Biochemist: The starting design is an antibody Fv against a phage tail assembly protein, with its heavy chain (HC) and light chain (LC) each numbered sequentially.

Target: MKTVKLDNPITVEGIEVSELTFRPVKVRDCLAMERAGSSDFEKEVGLIANLASVTKETILELYFADYMKIQEELKVFFPPVTQRT

Starting design: VH: QVQLQQSGPRLVRPSQTLSLTCAISGDSVSTPGVMWSWIRQSPSRGLEWLGRTVYIGDWENYYAVSVKSRITVNPDTSRNQFTLQLNSVTPEDTALYYCARTVFSLFYPHGFDYWGQGTLVTVSS VL: QSALTQPASVSGSPGQSITISCTGTSSNVGRPGFLSWYQQHPDKAPKVLLYDVSVRASGVSSRFSGSKSGNTASLTISGLQAEDQADYHCSSLDKNYLDVFGGGTKLTVL

Computed backbone of the complex, before any changes:
């Protein structure tokens, strides 16, 4: 379990969200991610939402700085693709 | 293949606005999570990142503290390009200006993977 | 003053190994990942060599390797060749998600 405190809390359906807690990734999450969207960004948002047990809409409401903070904290679970051309 | 093509004037007078354009082919300025930056290079300061724009459902901009009060980076989705505006220039803004791309992603490493050809801008009376 | 400190110059003979350092703080180089290296030949734009401390970009020779200890990253070039003569820059993404560069290192192949 990993908790990320948001520097910029958001309000979703009238409830303030000031942190998100992520469970460790499982193989089934990787399969679900492949169905979450057609682009790498959409797949990434879907995966993050699943690990935090929130909606994709909650993730899309984040300020980008907090999204980047979440990516940084989760990056240890995902070895990088070898390179982009 | 992604290519970045720069254009803009090479001579700007002090106190005026420096404006440069970076046209993109092989990618979209609005591809979510792709960051589009301006970087300049001078003998005295080396490479200096100035700022970026990124689309993630809305546009967000980040600027270096040293230029934050004078800089704007604007996307133009209709022409698939992004621009630099640097206001109130002085001779210290004389530099070789580059545009560059970065992806910030769980799946791809962070770094400037594509660069424009460079535009030497001289600020002089 | 550049945000990251690199030696101004380094030299080596063909076939040797050389190392270029890039020193920052816990707020940039000291963070996990987010450190990249660029090669720049005269009159050319920089070209990415390494991402994330040690991940080689496509087409980059295995002679180029990277490492980091604490707040100092290192680029190592083994089997030095004449065409390696260039400027080398490090870059990091800081804790506020702003990019910062080193001052650059001129490599001379003797």
């Amino acid at each position: 379990m990993k908790t990320v405190k948001l520097d910029n809390p958001i309000t979703v359906e009238g409830i303030e969200v000031s942190e998100l807690t992520f469970r460790p990734v499982k193989v089934r999450d990787c399969l679900a991610m492949e169905r979450a969207g057609s682009s790498d960004f959409e797949k990434e948002v879907g995966l993050i939402a699943n690990l935090a047990s929130v909606t994709k809409e909650t993730i899309l409401e984040l300020y980008f700085a907090d999204y980047m903070k979440i990516q940084e904290e989760l990056k240890v679970f995902f070895p990088p693709v070898t390179q982009r051309t | 293949q992604v290519q970045l093509q720069q254009s803009g004037p090479r001579l700007v007078r002090p106190s005026q606005t420096l404006s440069l354009t970076c046209a993109i082919s092989g990618d979209s300025v609005s591809t979510p999570g792709v960051m589009w930056s301006w970087i300049r290079q001078s003998p005295s300061r080396g490479l200096e990142w100035l700022g970026r724009t990124v689309y993630i459902g809305d546009w967000e901009n980040y600027y270096a503290v040293s230029v934050k009060s004078r800089i704007t980076v604007n996307p133009d989705t209709s022409r698939n390009q992004f621009t630099l505006q640097l206001n109130s220039v002085t001779p210290e803004d004389t530099a070789l200006y580059y545009c560059a791309r970065t992806v910030f992603s769980l799946f791809y490493p962070h770094g400037f993977d594509y660069w424009g050809q460079g535009t030497l801008v001289t600020v002089s009376s | 003053q550049s945000a990251l400190t690199q030696p101004a110059s380094v030299s080596g003979s063909p076939g040797q190994s050389i190392t270029i350092s890039c020193t920052g703080t816990s707020s940039n180089v000291g963070r996990p990942g987010f450190l990249s290296w660029y090669q720049q030949h005269p009159d050319k734009a920089p070209k990415v060599l390494l991402y994330d401390v040690s991940v080689r970009a496509s087409g980059v020779s295995s002679r180029f390797s990277g490492s980091k200890s604490g707040n100092t990253a290192s680029l190592t070039i083994s089997g030095l060749q004449a065409e390696d003569q260039a400027d080398y820059h490090c870059s990091s993404l800081d804790k506020n998600y702003l990019d910062v560069f080193g001052g650059g290192t001129k490599l001379t192949v003797l």

How does it sit?

Structural biologist: HC CDR-H1 and CDR-H2 cover target F41 and F64, while CDR-H3 sets L106 among target E44, I48, Q71, L74 and F78. LC R31 and D52 form salt bridges with target E72 and K75, respectively. All structures and binding changes here are predictions, not measurements.

Biochemist: HC H110, in CDR-H3, only grazes target K75. Does the H110→F variant gain or lose affinity?

Structural biologist: Neither; predicted affinity is about unchanged. Phenylalanine also just brushes K75, apparently too peripheral to add much. Only edits that improve on the best design so far carry forward, so histidine stays.

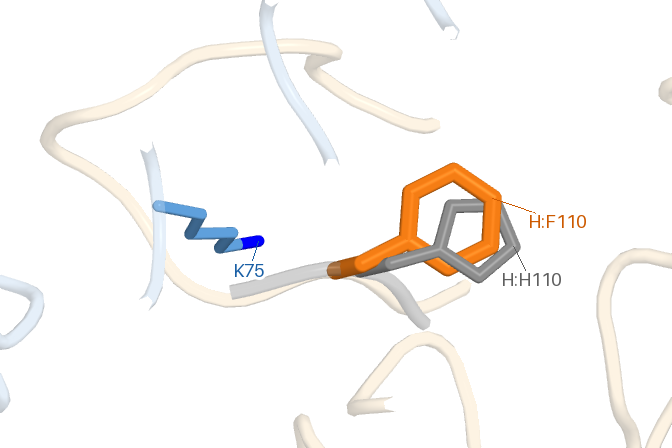
HC H110→F beside target K75, with the old side chain gray, the new one orange and the target blue. Only one of the repeated predictions is pictured each time, with dashes for its possible hydrogen bonds; the description keeps to bonds found in a majority of the models.

Biochemist: HC D58, in CDR-H2, has no stable target contact. Does D58→R change the binder's hold?

Structural biologist: The predicted hold becomes firmer, and the edit is kept. Arginine hydrogen-bonds to the backbone of target L60, E61 and L62, where a helix runs into a loop. Its long side chain probably reaches carbonyls to which aspartate cannot donate.

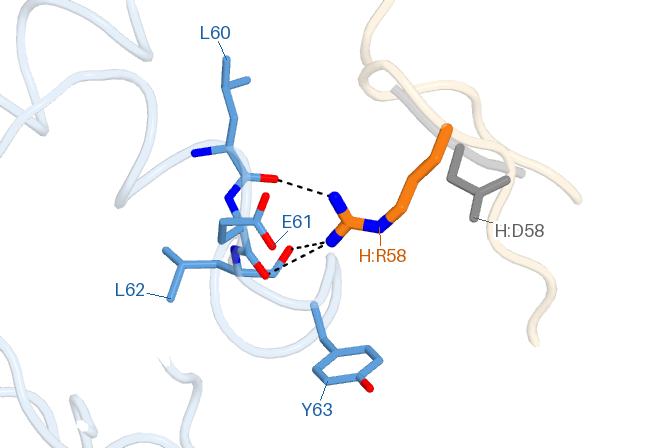
HC D58→R with target L60, E61, L62 and Y63.

Biochemist: HC S105, in CDR-H3, hydrogen-bonds to target E44 and, through its backbone, Q71. Is S105→F better, worse or the same?

Structural biologist: About the same in predicted binding, so serine stays. Phenylalanine lies against target D40 and F41, perhaps making up in packing what it loses in hydrogen bonding.

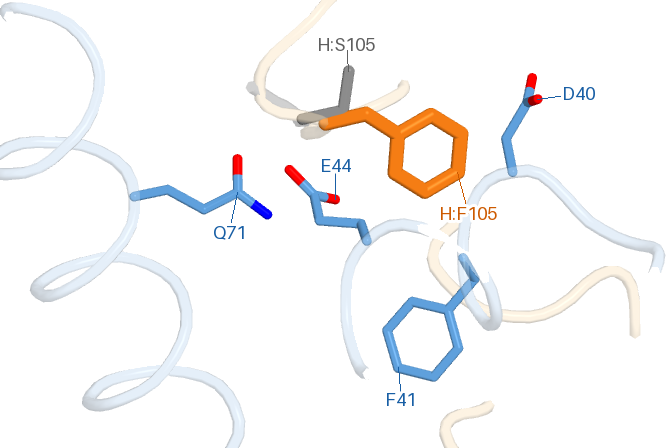
HC S105→F with target D40, F41, E44 and Q71.

Biochemist: HC G57, in CDR-H2, makes no lasting contact. Is G57→S enhancing, neutral or detrimental?

Structural biologist: Enhancing for predicted affinity, and it carries forward. Serine hydrogen-bonds to the target L60 backbone, while HC I56 gains packing with target Y67 and HC R58 a salt bridge with target E61. Replacing flexible glycine may settle the whole loop.

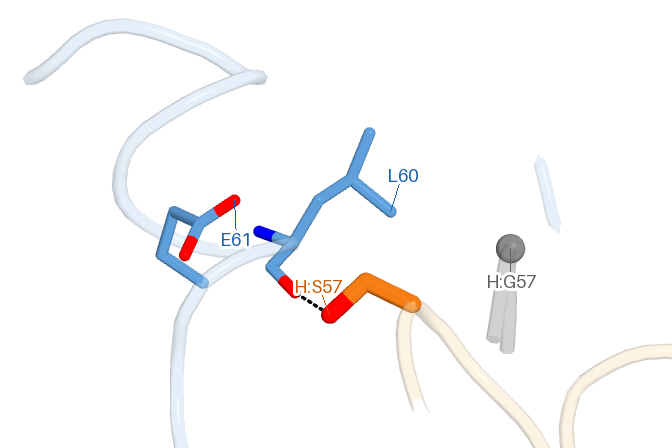
HC G57→S with target L60 and E61.

Biochemist: HC S105 now bonds to target Q71 through its backbone. Does S105→T leave binding better or worse?

Structural biologist: Neither; computed binding looks about equal, and serine remains. Threonine only skims target E44 and Q71, so its extra methyl seems to find nothing useful.

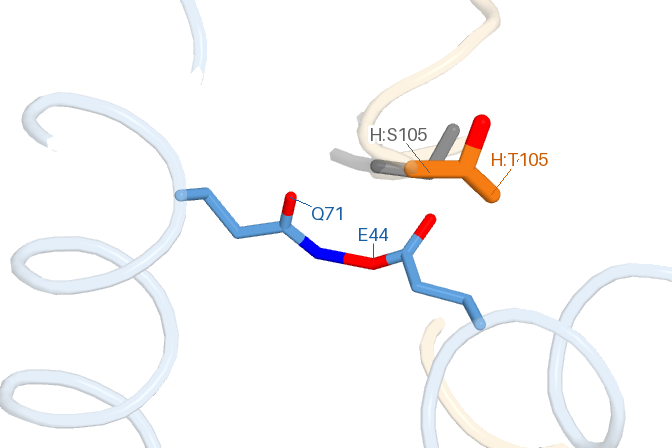
HC S105→T with target E44 and Q71.

Biochemist: HC R58 bonds to the backbone of target E61 and L62, pairs with E61's charge and rests against Y63. Does R58→I gain or lose affinity?

Structural biologist: It loses a great deal of predicted affinity, so arginine stays. Isoleucine makes no stable contact, probably because it lacks the reach, charge and hydrogen-bond donors that suit this site.

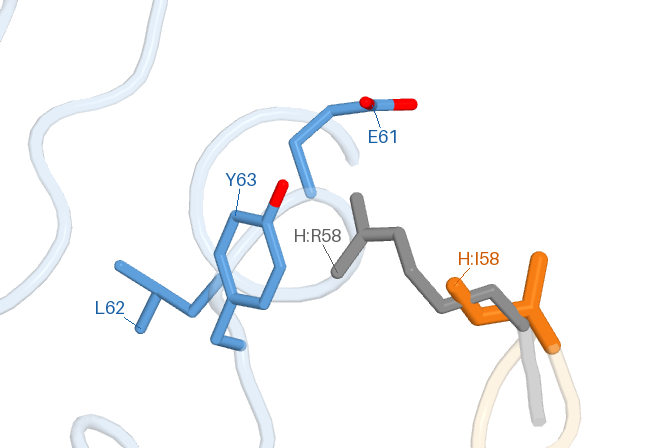
HC R58→I with target E61, L62 and Y63.

Biochemist: HC Y108, in CDR-H3, hydrogen-bonds to target D40 and lies against D40, Q83 and R84. Does Y108→Q change the hold?

Structural biologist: The modelled hold is essentially unaffected, and tyrosine stays. Glutamine keeps the D40 bond without the packing, suggesting that the ring contributes little.

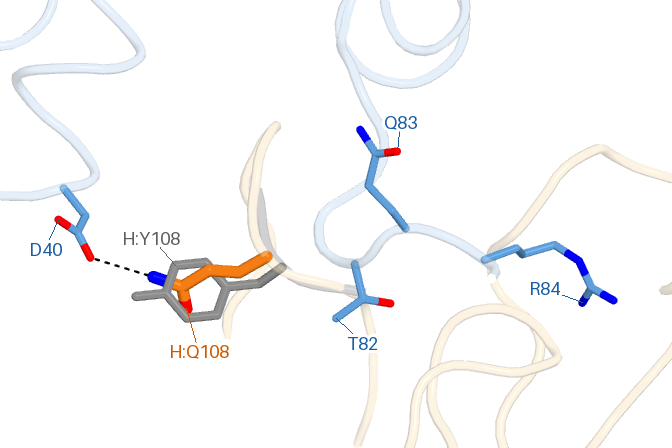
HC Y108→Q with target D40, T82, Q83 and R84.

Biochemist: One variant combines HC V54→W, I56→F, S57→A and T102→W. In CDR-H2, V54 touches target F64, I56 touches target F41, L60, F64 and Y67, and S57 bonds to target L60. T102, in CDR-H3, has no regular partner. Better, worse or the same?

Structural biologist: Far worse in predicted binding, and none is kept. HC W54 still meets target F64, but HC F56 retains only target F41 and Y67. HC A57 loses the hydrogen bond, and W102 finds no partner. Crowding and the missing hydroxyl are plausible causes, though no single edit can be blamed.

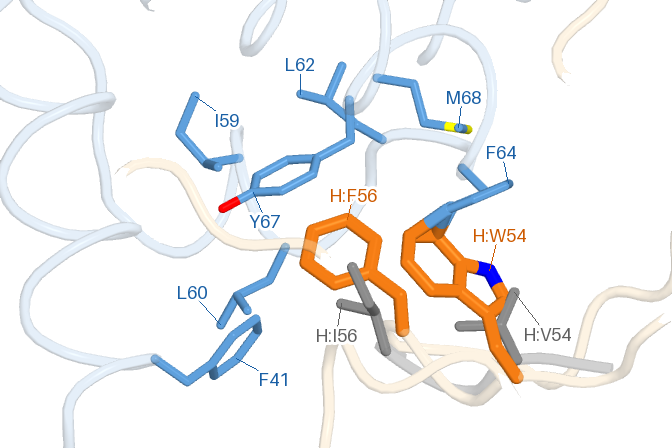
HC I56→F and V54→W with target residues including F41, L60, F64 and Y67.

Biochemist: LC R56, in CDR-L2, has no persistent target contact. How would you classify R56→Q?

Structural biologist: Neutral for predicted affinity, so it is dropped. Glutamine scarcely reaches target T82, and the position seems too marginal to matter.

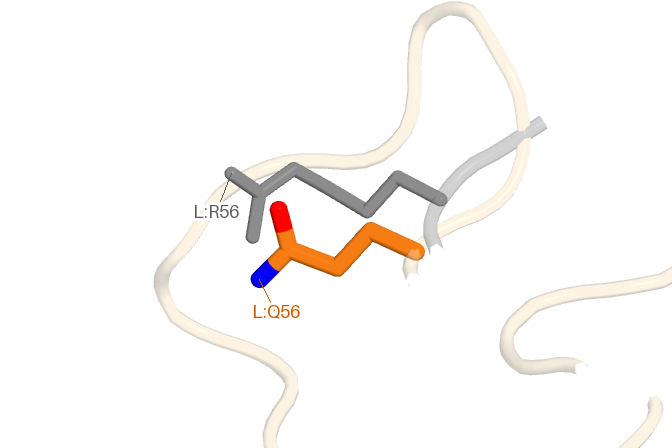
LC R56→Q, with no target residue near enough to draw.

Biochemist: HC Y108 still bonds to target D40 and contacts Q83 and R84. Does Y108→W leave binding better or worse?

Structural biologist: Neither; predicted binding is about level, and tyrosine remains. Tryptophan keeps only the D40 hydrogen bond. All three side chains supply that bond, which may explain their equivalence.

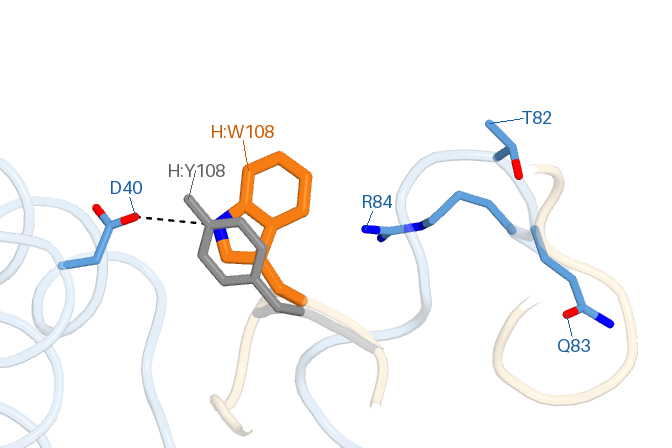
HC Y108→W with target D40, T82, Q83 and R84.

Biochemist: HC M35, in CDR-H1, rests against target F64. Does M35→V gain or lose affinity?

Structural biologist: It gains predicted affinity and is kept. Valine still touches target F64, and HC F104 now does too, although a few contacts elsewhere go. A shorter side chain may let the two rings settle together.

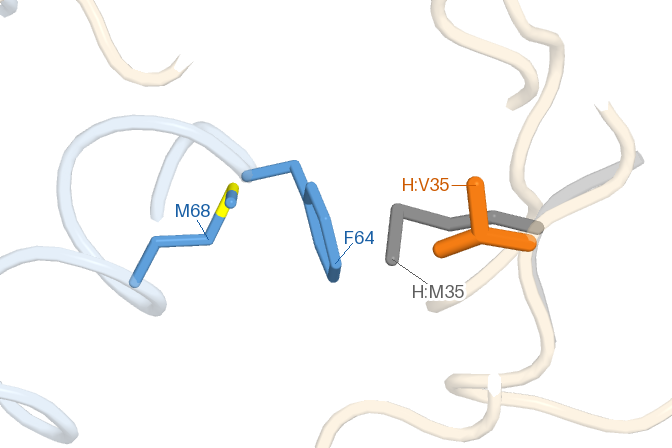
HC M35→V with target F64 and M68.

Biochemist: Take HC I56→F, S57→G, S105→T and L106→I together. I56 touches target F41, L60, F64 and Y67; S57 bonds to target L60; S105 grazes target E44 and Q71; and L106 keeps its starting neighbours. Does the hold change?

Structural biologist: The predicted hold is reduced, so all are discarded. HC F56 trades target L60 for L62, HC G57 loses its bond, T105 remains marginal, and I106 gives up target I48 and L74. Undoing the helpful serine probably contributes, and isoleucine may fit less well, but the effects are not separated.

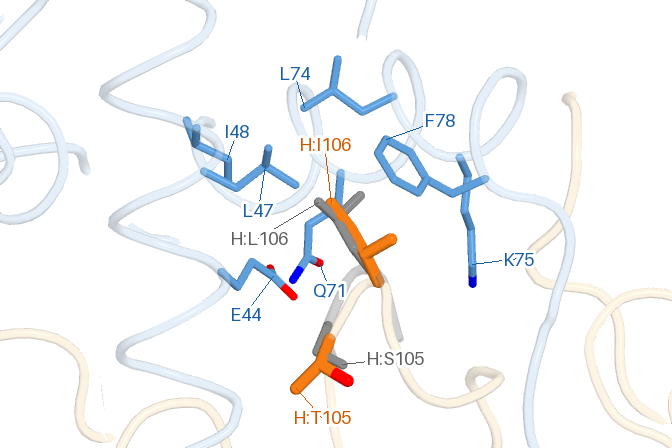
HC L106→I and S105→T with target residues including E44, I48, Q71, L74 and F78.

Biochemist: Another variant joins HC P32→R, G33→L and V35→A in CDR-H1 with LC F34→Y in CDR-L1. HC P32 touches target F41, which HC G33 only brushes; HC V35 meets target F64; and LC F34 lies against target E72 and K75. Better, worse or the same?

Structural biologist: Better in predicted binding, and all carry forward. HC R32 stays against target F41, HC L33 covers target F41 and Y67, and HC A35 loses contact. LC Y34 meets target M68 and hydrogen-bonds to E72. The added hydrophobic packing and hydroxyl could both help, but the credit belongs to the set.

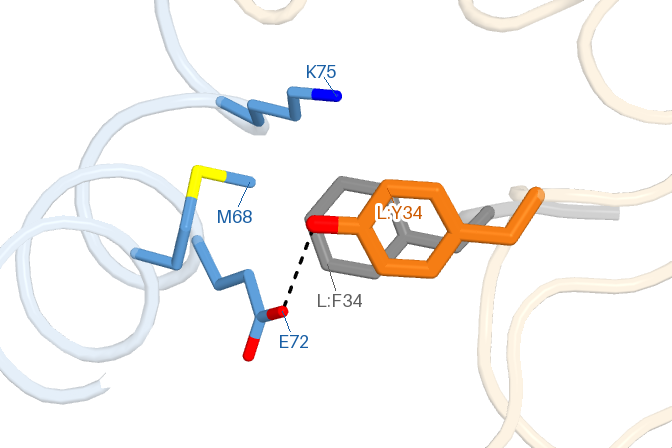
LC F34→Y with target M68, E72 and K75.

Biochemist: LC Y97, in CDR-L3, lies along target F64, A65, M68 and E72, hydrogen-bonding to E72. Is Y97→L enhancing, neutral or detrimental?

Structural biologist: Neutral for computed affinity, so tyrosine stays. Leucine loses E72 but keeps the other partners, suggesting that nonpolar packing is enough here.

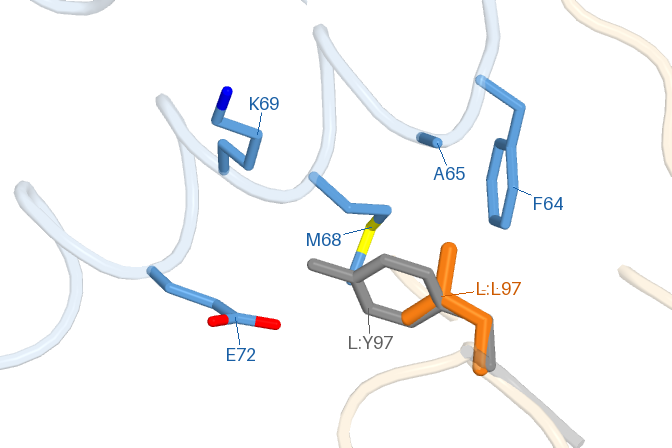
LC Y97→L with target F64, A65, M68, K69 and E72.

Biochemist: LC Y34 touches target M68 and bonds to E72. Does Y34→Q leave binding better or worse than the best design so far?

Structural biologist: Neither; expected binding is about equal, and tyrosine remains. Glutamine loses those contacts, while HC Y62 and LC Y97 gain bonds to the target backbone. Either these compensate, or the tyrosine adds little.

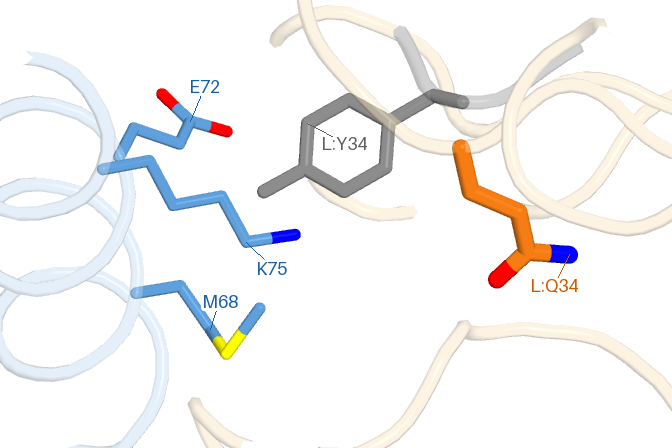
LC Y34→Q with target M68, E72 and K75.

Biochemist: LC D52, in CDR-L2, now only skims target P80. Does D52→R gain or lose affinity?

Structural biologist: Neither, by prediction, so aspartate stays. Arginine rests against P80. Tolerance of the reversed charge suggests that the starting salt bridge to target K75 is unimportant in this design.

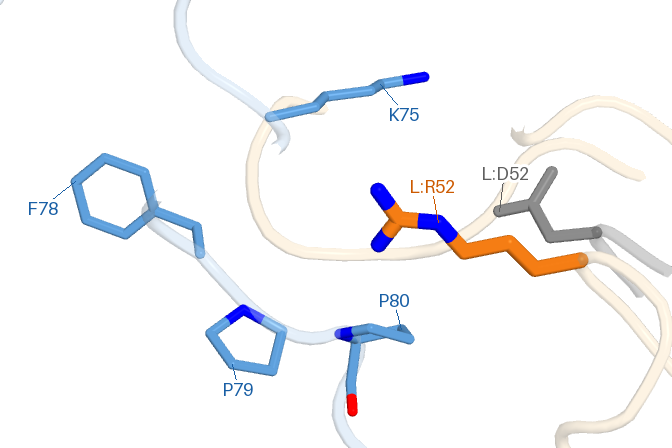
LC D52→R with target K75, F78, P79 and P80.

Biochemist: HC R32 leans on target F41. Does the reversion R32→P change the hold?

Structural biologist: The predicted hold is much the same, and arginine stays. Proline also meets F41, so arginine is probably not what drives the combined variant's gain.

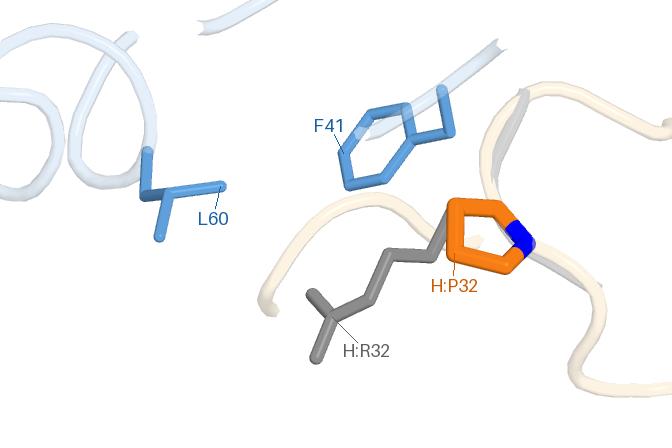
HC R32→P with target F41 and L60.

Biochemist: HC F104, in CDR-H3, contacts target F64 and M68, and its backbone bonds to Q71. Is F104→Y better, worse or the same?

Structural biologist: About the same in modelled binding, so phenylalanine remains. The Q71 bond goes, but tyrosine preserves the ring packing, which is probably what counts.

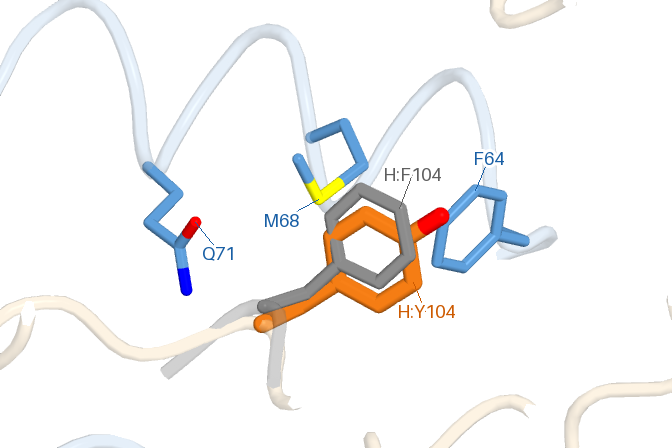
HC F104→Y with target F64, M68 and Q71.

Biochemist: Which design is best overall?

Structural biologist: The one carrying HC P32→R, G33→L, M35→A, G57→S and D58→R with LC F34→Y. It is predicted to bind far better than the start, with a confidently modelled interface.

Its sequence: VH: QVQLQQSGPRLVRPSQTLSLTCAISGDSVSTRLVAWSWIRQSPSRGLEWLGRTVYISRWENYYAVSVKSRITVNPDTSRNQFTLQLNSVTPEDTALYYCARTVFSLFYPHGFDYWGQGTLVTVSS VL: QSALTQPASVSGSPGQSITISCTGTSSNVGRPGYLSWYQQHPDKAPKVLLYDVSVRASGVSSRFSGSKSGNTASLTISGLQAEDQADYHCSSLDKNYLDVFGGGTKLTVL

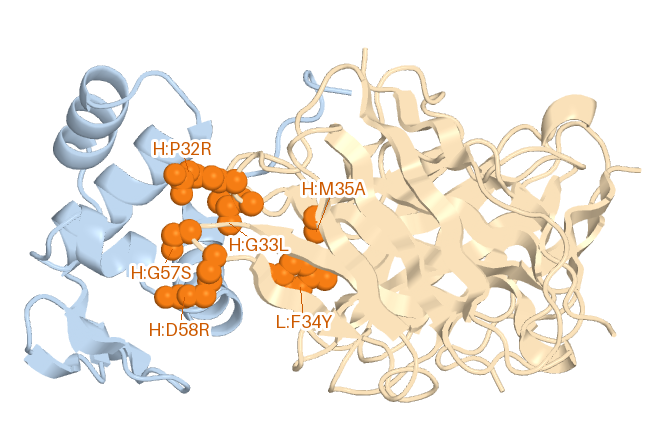
The whole final complex, with the target pale blue, the binder pale orange and side chains that differ from the start as orange spheres.

Biochemist: What does this target want from a binder?

Structural biologist: The predictions most clearly favor hydrogen-bond donors facing the backbone of target L60 to L62: serine at HC 57 and arginine at HC 58, which also complements the charge of target E61.

They also favor hydrophobic cover over target F41, F64, Y67 and M68, supplied by HC L33, V54, I56 and an aromatic ring at HC 104, with something smaller than methionine at HC 35 and tyrosine or leucine at LC 97. HC L106 and F107 pack around target E44 and F78, though neither is varied alone. HC 32, 105, 108 and 110 and LC 34, 52 and 56 tolerate the single replacements tried.

The predictions argue against aspartate or isoleucine at HC 58 and against losing the hydroxyl at HC 57. Bulkier rings at HC 54 and 56 and isoleucine at HC 106 also deserve caution, although that evidence comes only from combined edits.